# A nanobody against a YdhG-like protein

The target was a bacterial YdhG-like domain-containing protein.

Target sequence: MERFDTRVDAYISTFPPAVQLLLLQLRAIIHEEAPDVVETISWGMPTFKYKGTLVFFAGFKKHIGFYPLPSGIEAFAHELAGYHTSKGTIQFPLGAKLPEDLIRKLLRYRIAENEEKAKESRH

Starting nanobody, numbered sequentially like the target: EVQLVESGGGLVQPGGSLRLSCAASGGTISDYDVGWFRQAPGKEREFVAAILRIIVSKAYADSVKGRFTISADNSKNTAYLQMNSLKPEDTAVYYCAKGDHDGISDWGQGTLVTVSS

All complexes described here were computer models, and every binding outcome was a prediction drawn from them, not a measurement.

## The CDR loops and the target's Trp43

The first trial swapped the binder's isoleucine 55 to leucine in CDR2 and aspartate 100 to asparagine in CDR3, which was predicted to be damaging. Leu55 still touched the target's Phe56 and Tyr67 but lost Gly88, while Asn100 gained a backbone hydrogen bond to Trp43. Leucine branches farther from the backbone and may have fitted less well, but neither swap was tested alone.

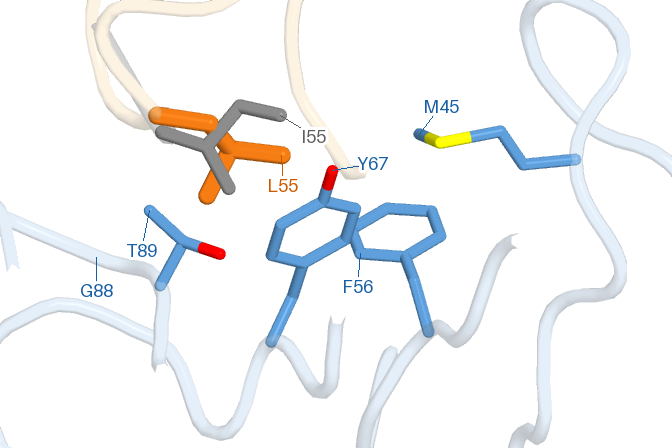
Isoleucine 55 to leucine near the target's Phe56, Tyr67 and Gly88, with the old side chain gray, the new one orange and target residues blue. The close-ups each come from a single predicted structure, whose polar contacts are dashed; a bond that most other predictions lack is treated as absent in the text.

Alanine 97 to valine, at the base of CDR3, was predicted to be damaging. Valine pressed against the target's Trp43, which alanine had only grazed, but the binder's framework Phe37 lost its contact with that ring. The extra bulk probably displaced useful packing.

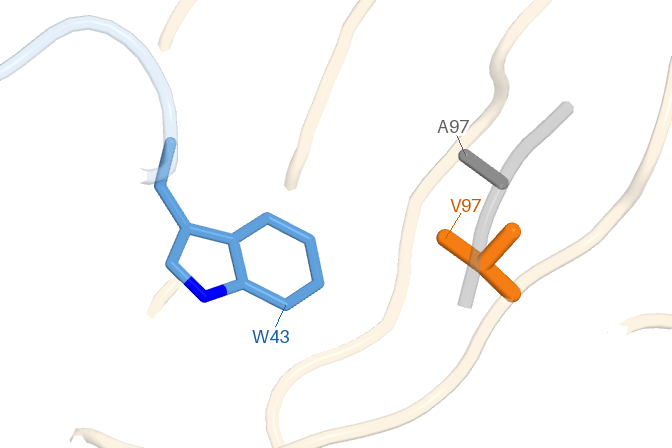
Alanine 97 to valine beside the target's Trp43.

In CDR1, aspartate 33 to isoleucine was also predicted to be damaging. Both residues lay against the target's Trp43. Although new contacts formed elsewhere, the binder's Leu52 left Trp43, Ile55 left the target's Phe56, and Asp102 lost its backbone bond to Lys49. A branched hydrophobic group apparently disturbed the surrounding fit.

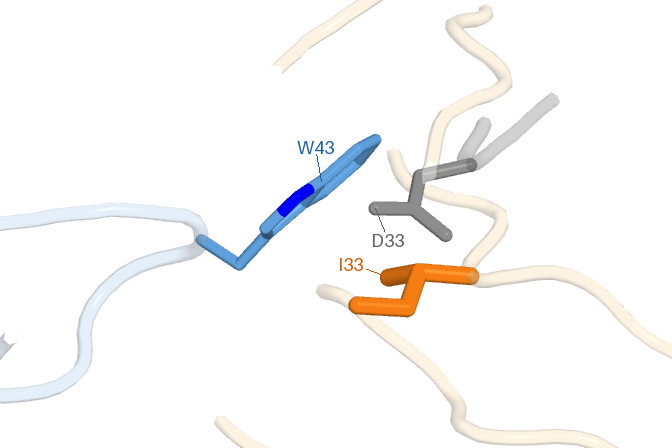
Aspartate 33 to isoleucine beside the target's Trp43.

## CDR3 and its neighbors

The next trial paired histidine 101 to aspartate with aspartate 102 to glutamate, and the prediction was that this would be damaging. Asp101 hydrogen-bonded to the target's Thr53 and took over the backbone bond to Lys49, but lacked histidine's packing on Thr53. Glu102 hardly reached Lys49, so added negative charge did not ensure a salt bridge.

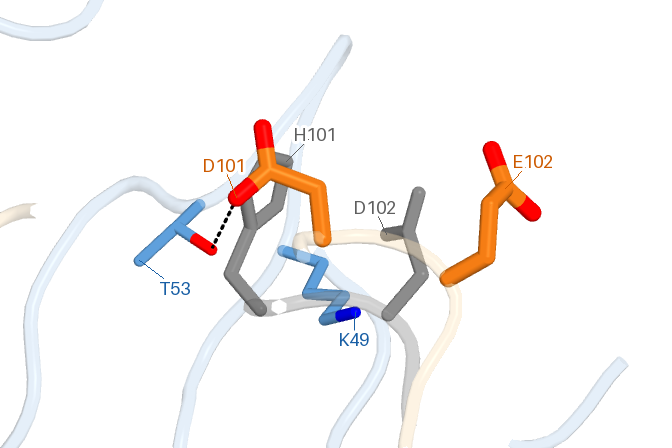
Histidine 101 to aspartate and aspartate 102 to glutamate near the target's Lys49 and Thr53, with the old binder laid onto the new pose.

Aspartate 100 to arginine with isoleucine 104 to tyrosine was predicted to be severely damaging. Ile104 had rested on the target's Trp43, with Asp100 at its fringe. The variant could not be placed reliably, so crowding by the larger side chains remained only a guess.

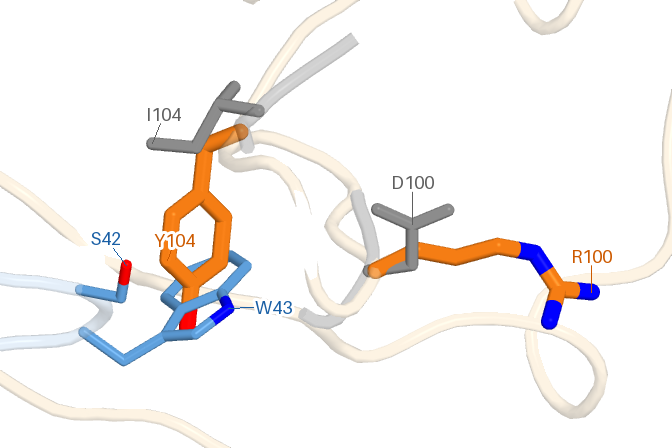
Aspartate 100 to arginine and isoleucine 104 to tyrosine near the target's Ser42 and Trp43, with the variant laid onto the earlier pose.

Serine 57 to leucine in CDR2, together with histidine 101 to glutamate, was predicted to be tolerated, with little net change. Leucine reached the target's Met45 and Tyr67, where serine had made no lasting contact. Glu101 kept the backbone bond to Thr53 but lost the packing, so gain and loss may have canceled.

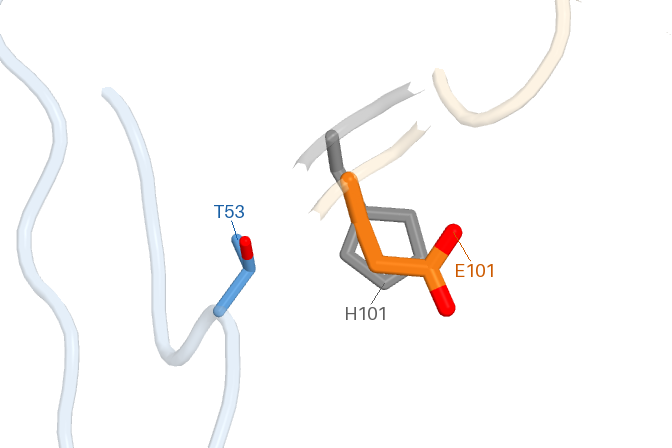
Histidine 101 to glutamate beside the target's Thr53.

Valine 34 to tryptophan in CDR1 and histidine 101 to leucine were likewise predicted to be tolerated, leaving matters about even. Position 34 stayed peripheral to the target's Trp43. Leu101 exchanged the contacts with Thr53 for hydrophobic packing on the target's Phe56, perhaps a fair trade. The starting nanobody remained the parent sequence.

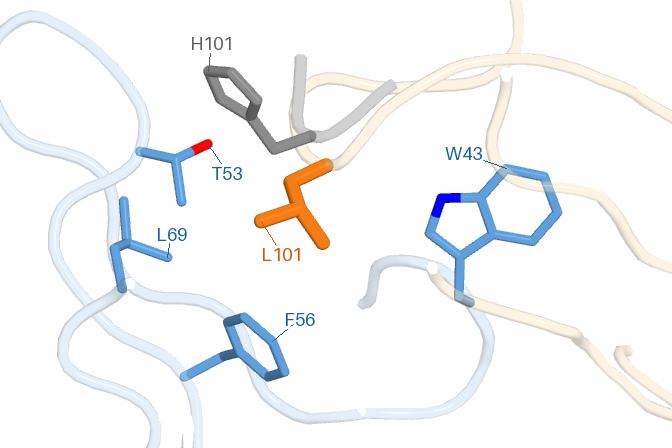
Histidine 101 to leucine near the target's Thr53, Phe56 and Leu69.

## CDR2, CDR3 and the target's hydrophobic surface

Isoleucine 54 to phenylalanine in CDR2, with isoleucine 104 to proline in CDR3, was predicted to be advantageous. Phe54 kept the contact with the target's Leu69 and added Phe56, which the binder's Ile55 gave up while gaining Thr89. Pro104 still lay on Trp43, and Asp100 gained a backbone bond to it. Broader aromatic packing or a stiffer loop could have helped, and both swaps entered the parent sequence.

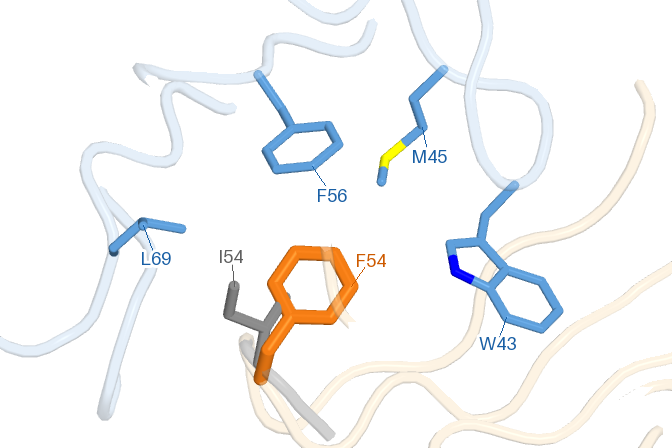
Isoleucine 54 to phenylalanine near the target's Phe56 and Leu69.

Swapping aspartate 100 to methionine and aspartate 102 to alanine was predicted to be strongly damaging. In the parent sequence, Asp100 made a backbone bond to the target's Trp43 and Asp102 hydrogen-bonded to Thr53. No dependable complex emerged, but losing both carboxylates might have unsettled CDR3.

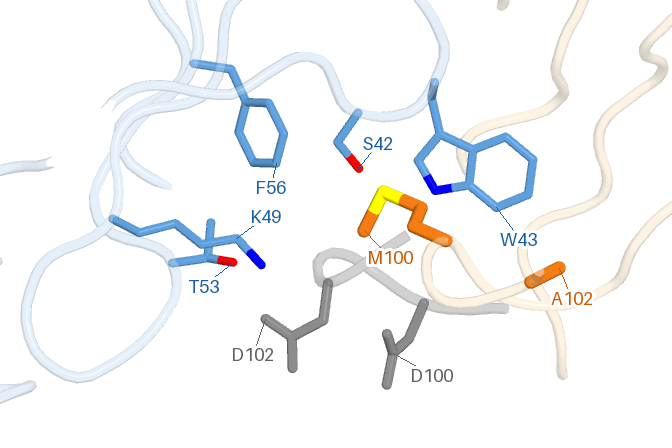
Aspartate 100 to methionine and aspartate 102 to alanine near the target's Trp43, Lys49 and Thr53, with the variant laid onto the earlier pose.

The trial of leucine 52 to tryptophan in CDR2 with aspartate 102 to glycine was also predicted to be very damaging. Trp52 retained the target's Trp43 and Met45, reached Ala58 and hydrogen-bonded to the Trp43 backbone. However, Gly102 traded the Thr53 bond for a backbone bond to Ser42, and the binder's His101 stopped packing on Thr53. Disruption of CDR3 may have outweighed the added contacts.

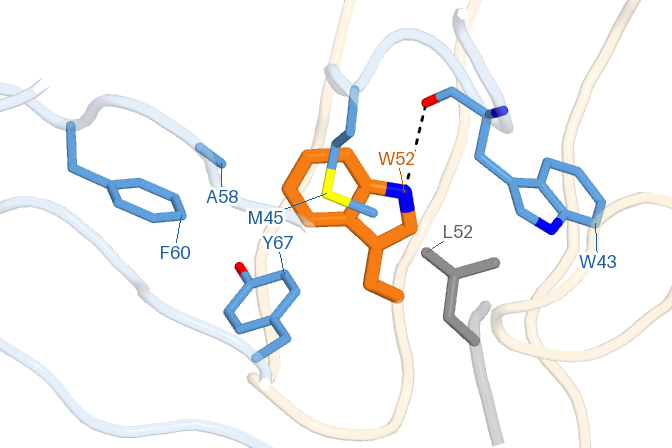
Leucine 52 to tryptophan near the target's Trp43, Met45 and Ala58.

Serine 57 to leucine, now on its own, was predicted to be advantageous. Serine had found no stable partner, whereas leucine settled against the target's Phe60 and Tyr67. Covering these rings plausibly outweighed the binder's His101 losing contact with the target's Phe56. Leu57 joined the parent sequence.

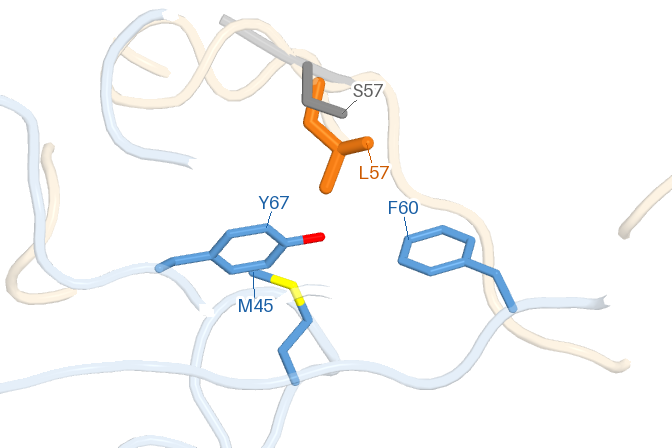
Serine 57 to leucine near the target's Met45, Phe60 and Tyr67.

## The rim of Trp43 and the Lys49 to Thr53 segment

Aspartate 33 to asparagine, combined with glycine 99 to serine in CDR3, was predicted to be highly damaging. Neither position changed its contact with the target's Trp43. The binder's Asp102 took over the backbone bond to Trp43 from Asp100 and gained a salt bridge with Lys49, while His101 lost its packing on Thr53. These shifts did not readily explain so large a penalty.

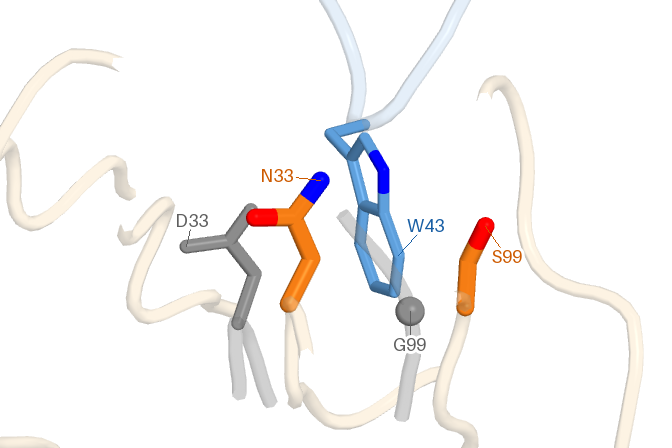
Aspartate 33 to asparagine and glycine 99 to serine beside the target's Trp43.

For leucine 57 to lysine with histidine 101 to glutamate, the predicted effect was severely damaging. Lys57 kept the target's Tyr67 but lost Phe60, and Glu101 still touched Thr53 but lost both its backbone bond there and its contact with Leu69. Since Glu101 had appeared in a tolerated pair, a charge on the aromatic patch was the likelier, though unproven, cause.

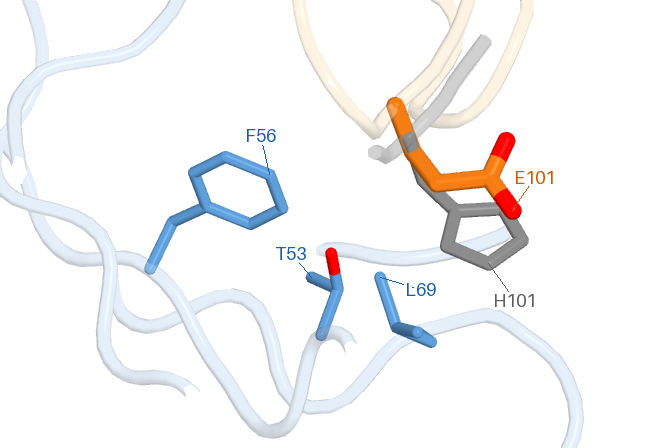
Histidine 101 to glutamate near the target's Thr53, Phe56 and Leu69.

Glycine 35 to proline in CDR1 and glycine 103 to glutamate in CDR3 were together predicted to be strongly damaging. Both glycines had skirted the target's Trp43, and the variant had no trustworthy placement. Glycine leaves room and permits unusual backbone angles, and either property may have been needed.

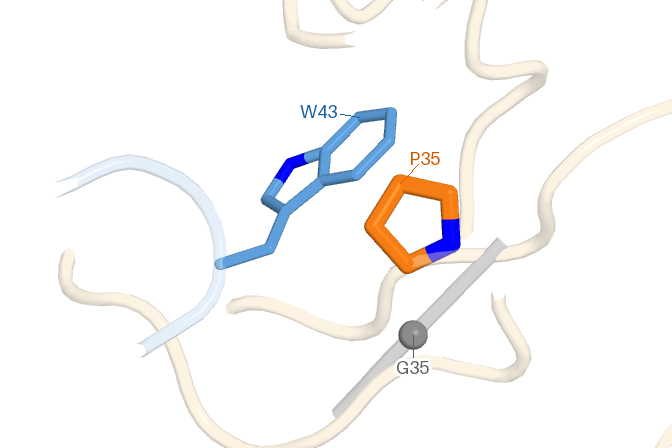
Glycine 35 to proline beside the target's Trp43.

Aspartate 33 to alanine with aspartate 102 to glutamate was predicted to be advantageous. Ala33 stayed against the target's Trp43, and the binder's Phe54 now reached that ring too. The longer Glu102 kept the hydrogen bond to Thr53, added one to its backbone and packed on Gly52 and Thr53. Glu102 had earlier been part of a damaging pair, so any benefit from it probably depended on its surroundings. Both swaps passed into the parent sequence.

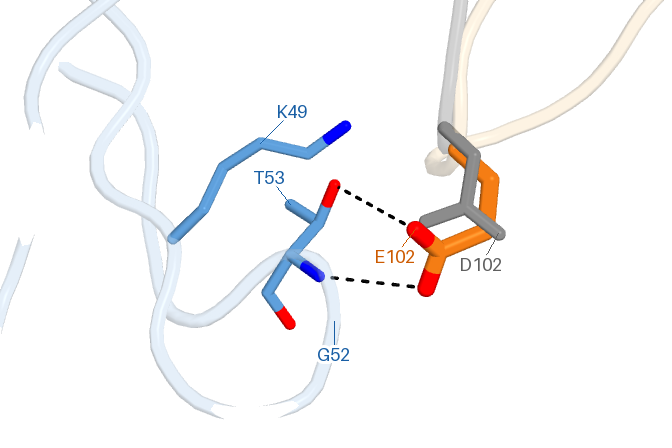
Aspartate 102 to glutamate near the target's Lys49, Gly52 and Thr53.

Valine 56 to aspartate in CDR2, alongside histidine 101 to glutamate, was predicted to be advantageous. Like valine, Asp56 lay against the target's Lys87, perhaps now with favorable charge attraction, and the binder's Arg53 gained a backbone bond to that lysine. Glu101 kept its Thr53 backbone bond and Leu69 contact but lost the target's Phe56, while Glu102 gained a backbone bond to Lys49. The credit could not be divided, and both swaps were kept.

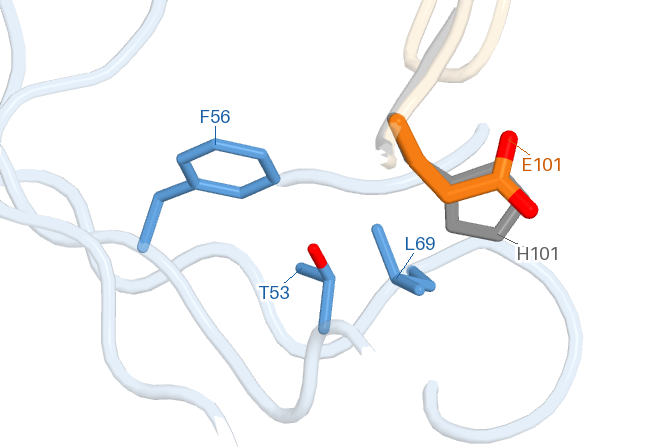
Histidine 101 to glutamate near the target's Thr53, Phe56 and Leu69.

## The whole interface

This design was the best overall, with a confidently modeled interface and far better predicted binding than the start. It carried Ala33, Phe54, Asp56, Leu57, Glu101, Glu102 and Pro104.

Final sequence: EVQLVESGGGLVQPGGSLRLSCAASGGTISDYAVGWFRQAPGKEREFVAAILRFIDLKAYADSVKGRFTISADNSKNTAYLQMNSLKPEDTAVYYCAKGDEEGPSDWGQGTLVTVSS

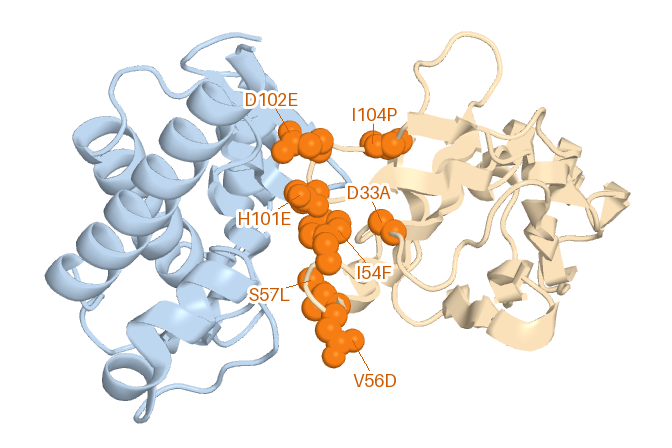
The final complex, with the target pale blue, the binder pale orange and side chains that differ from the start as orange spheres.

The predictions favored a close, nonpolar cradle for the target's Trp43, built from the binder's Ala33, Phe37, Phe47, Ala50, Leu52, Phe54 and Pro104. In CDR2, they favored an aromatic ring at 54, isoleucine at 55 and leucine at 57 to cover the target's Phe56, Tyr67 and Leu69.

Acidic side chains suited the polar edges in the models. The binder's Asp56 lay by the target's Lys87, and Glu102 bonded to Thr53 and formed a salt bridge with Lys49. Asp100 and Glu101 made backbone bonds to the target's Trp43 and Thr53, respectively, although position 101 also accepted histidine or leucine.

The predictions argued against branched bulk at binder positions 33 and 97. Less certainly, because these swaps came in pairs, they discouraged lysine at 57, removing the acids at 100 and 102, and replacing the glycines at 35, 99 and 103.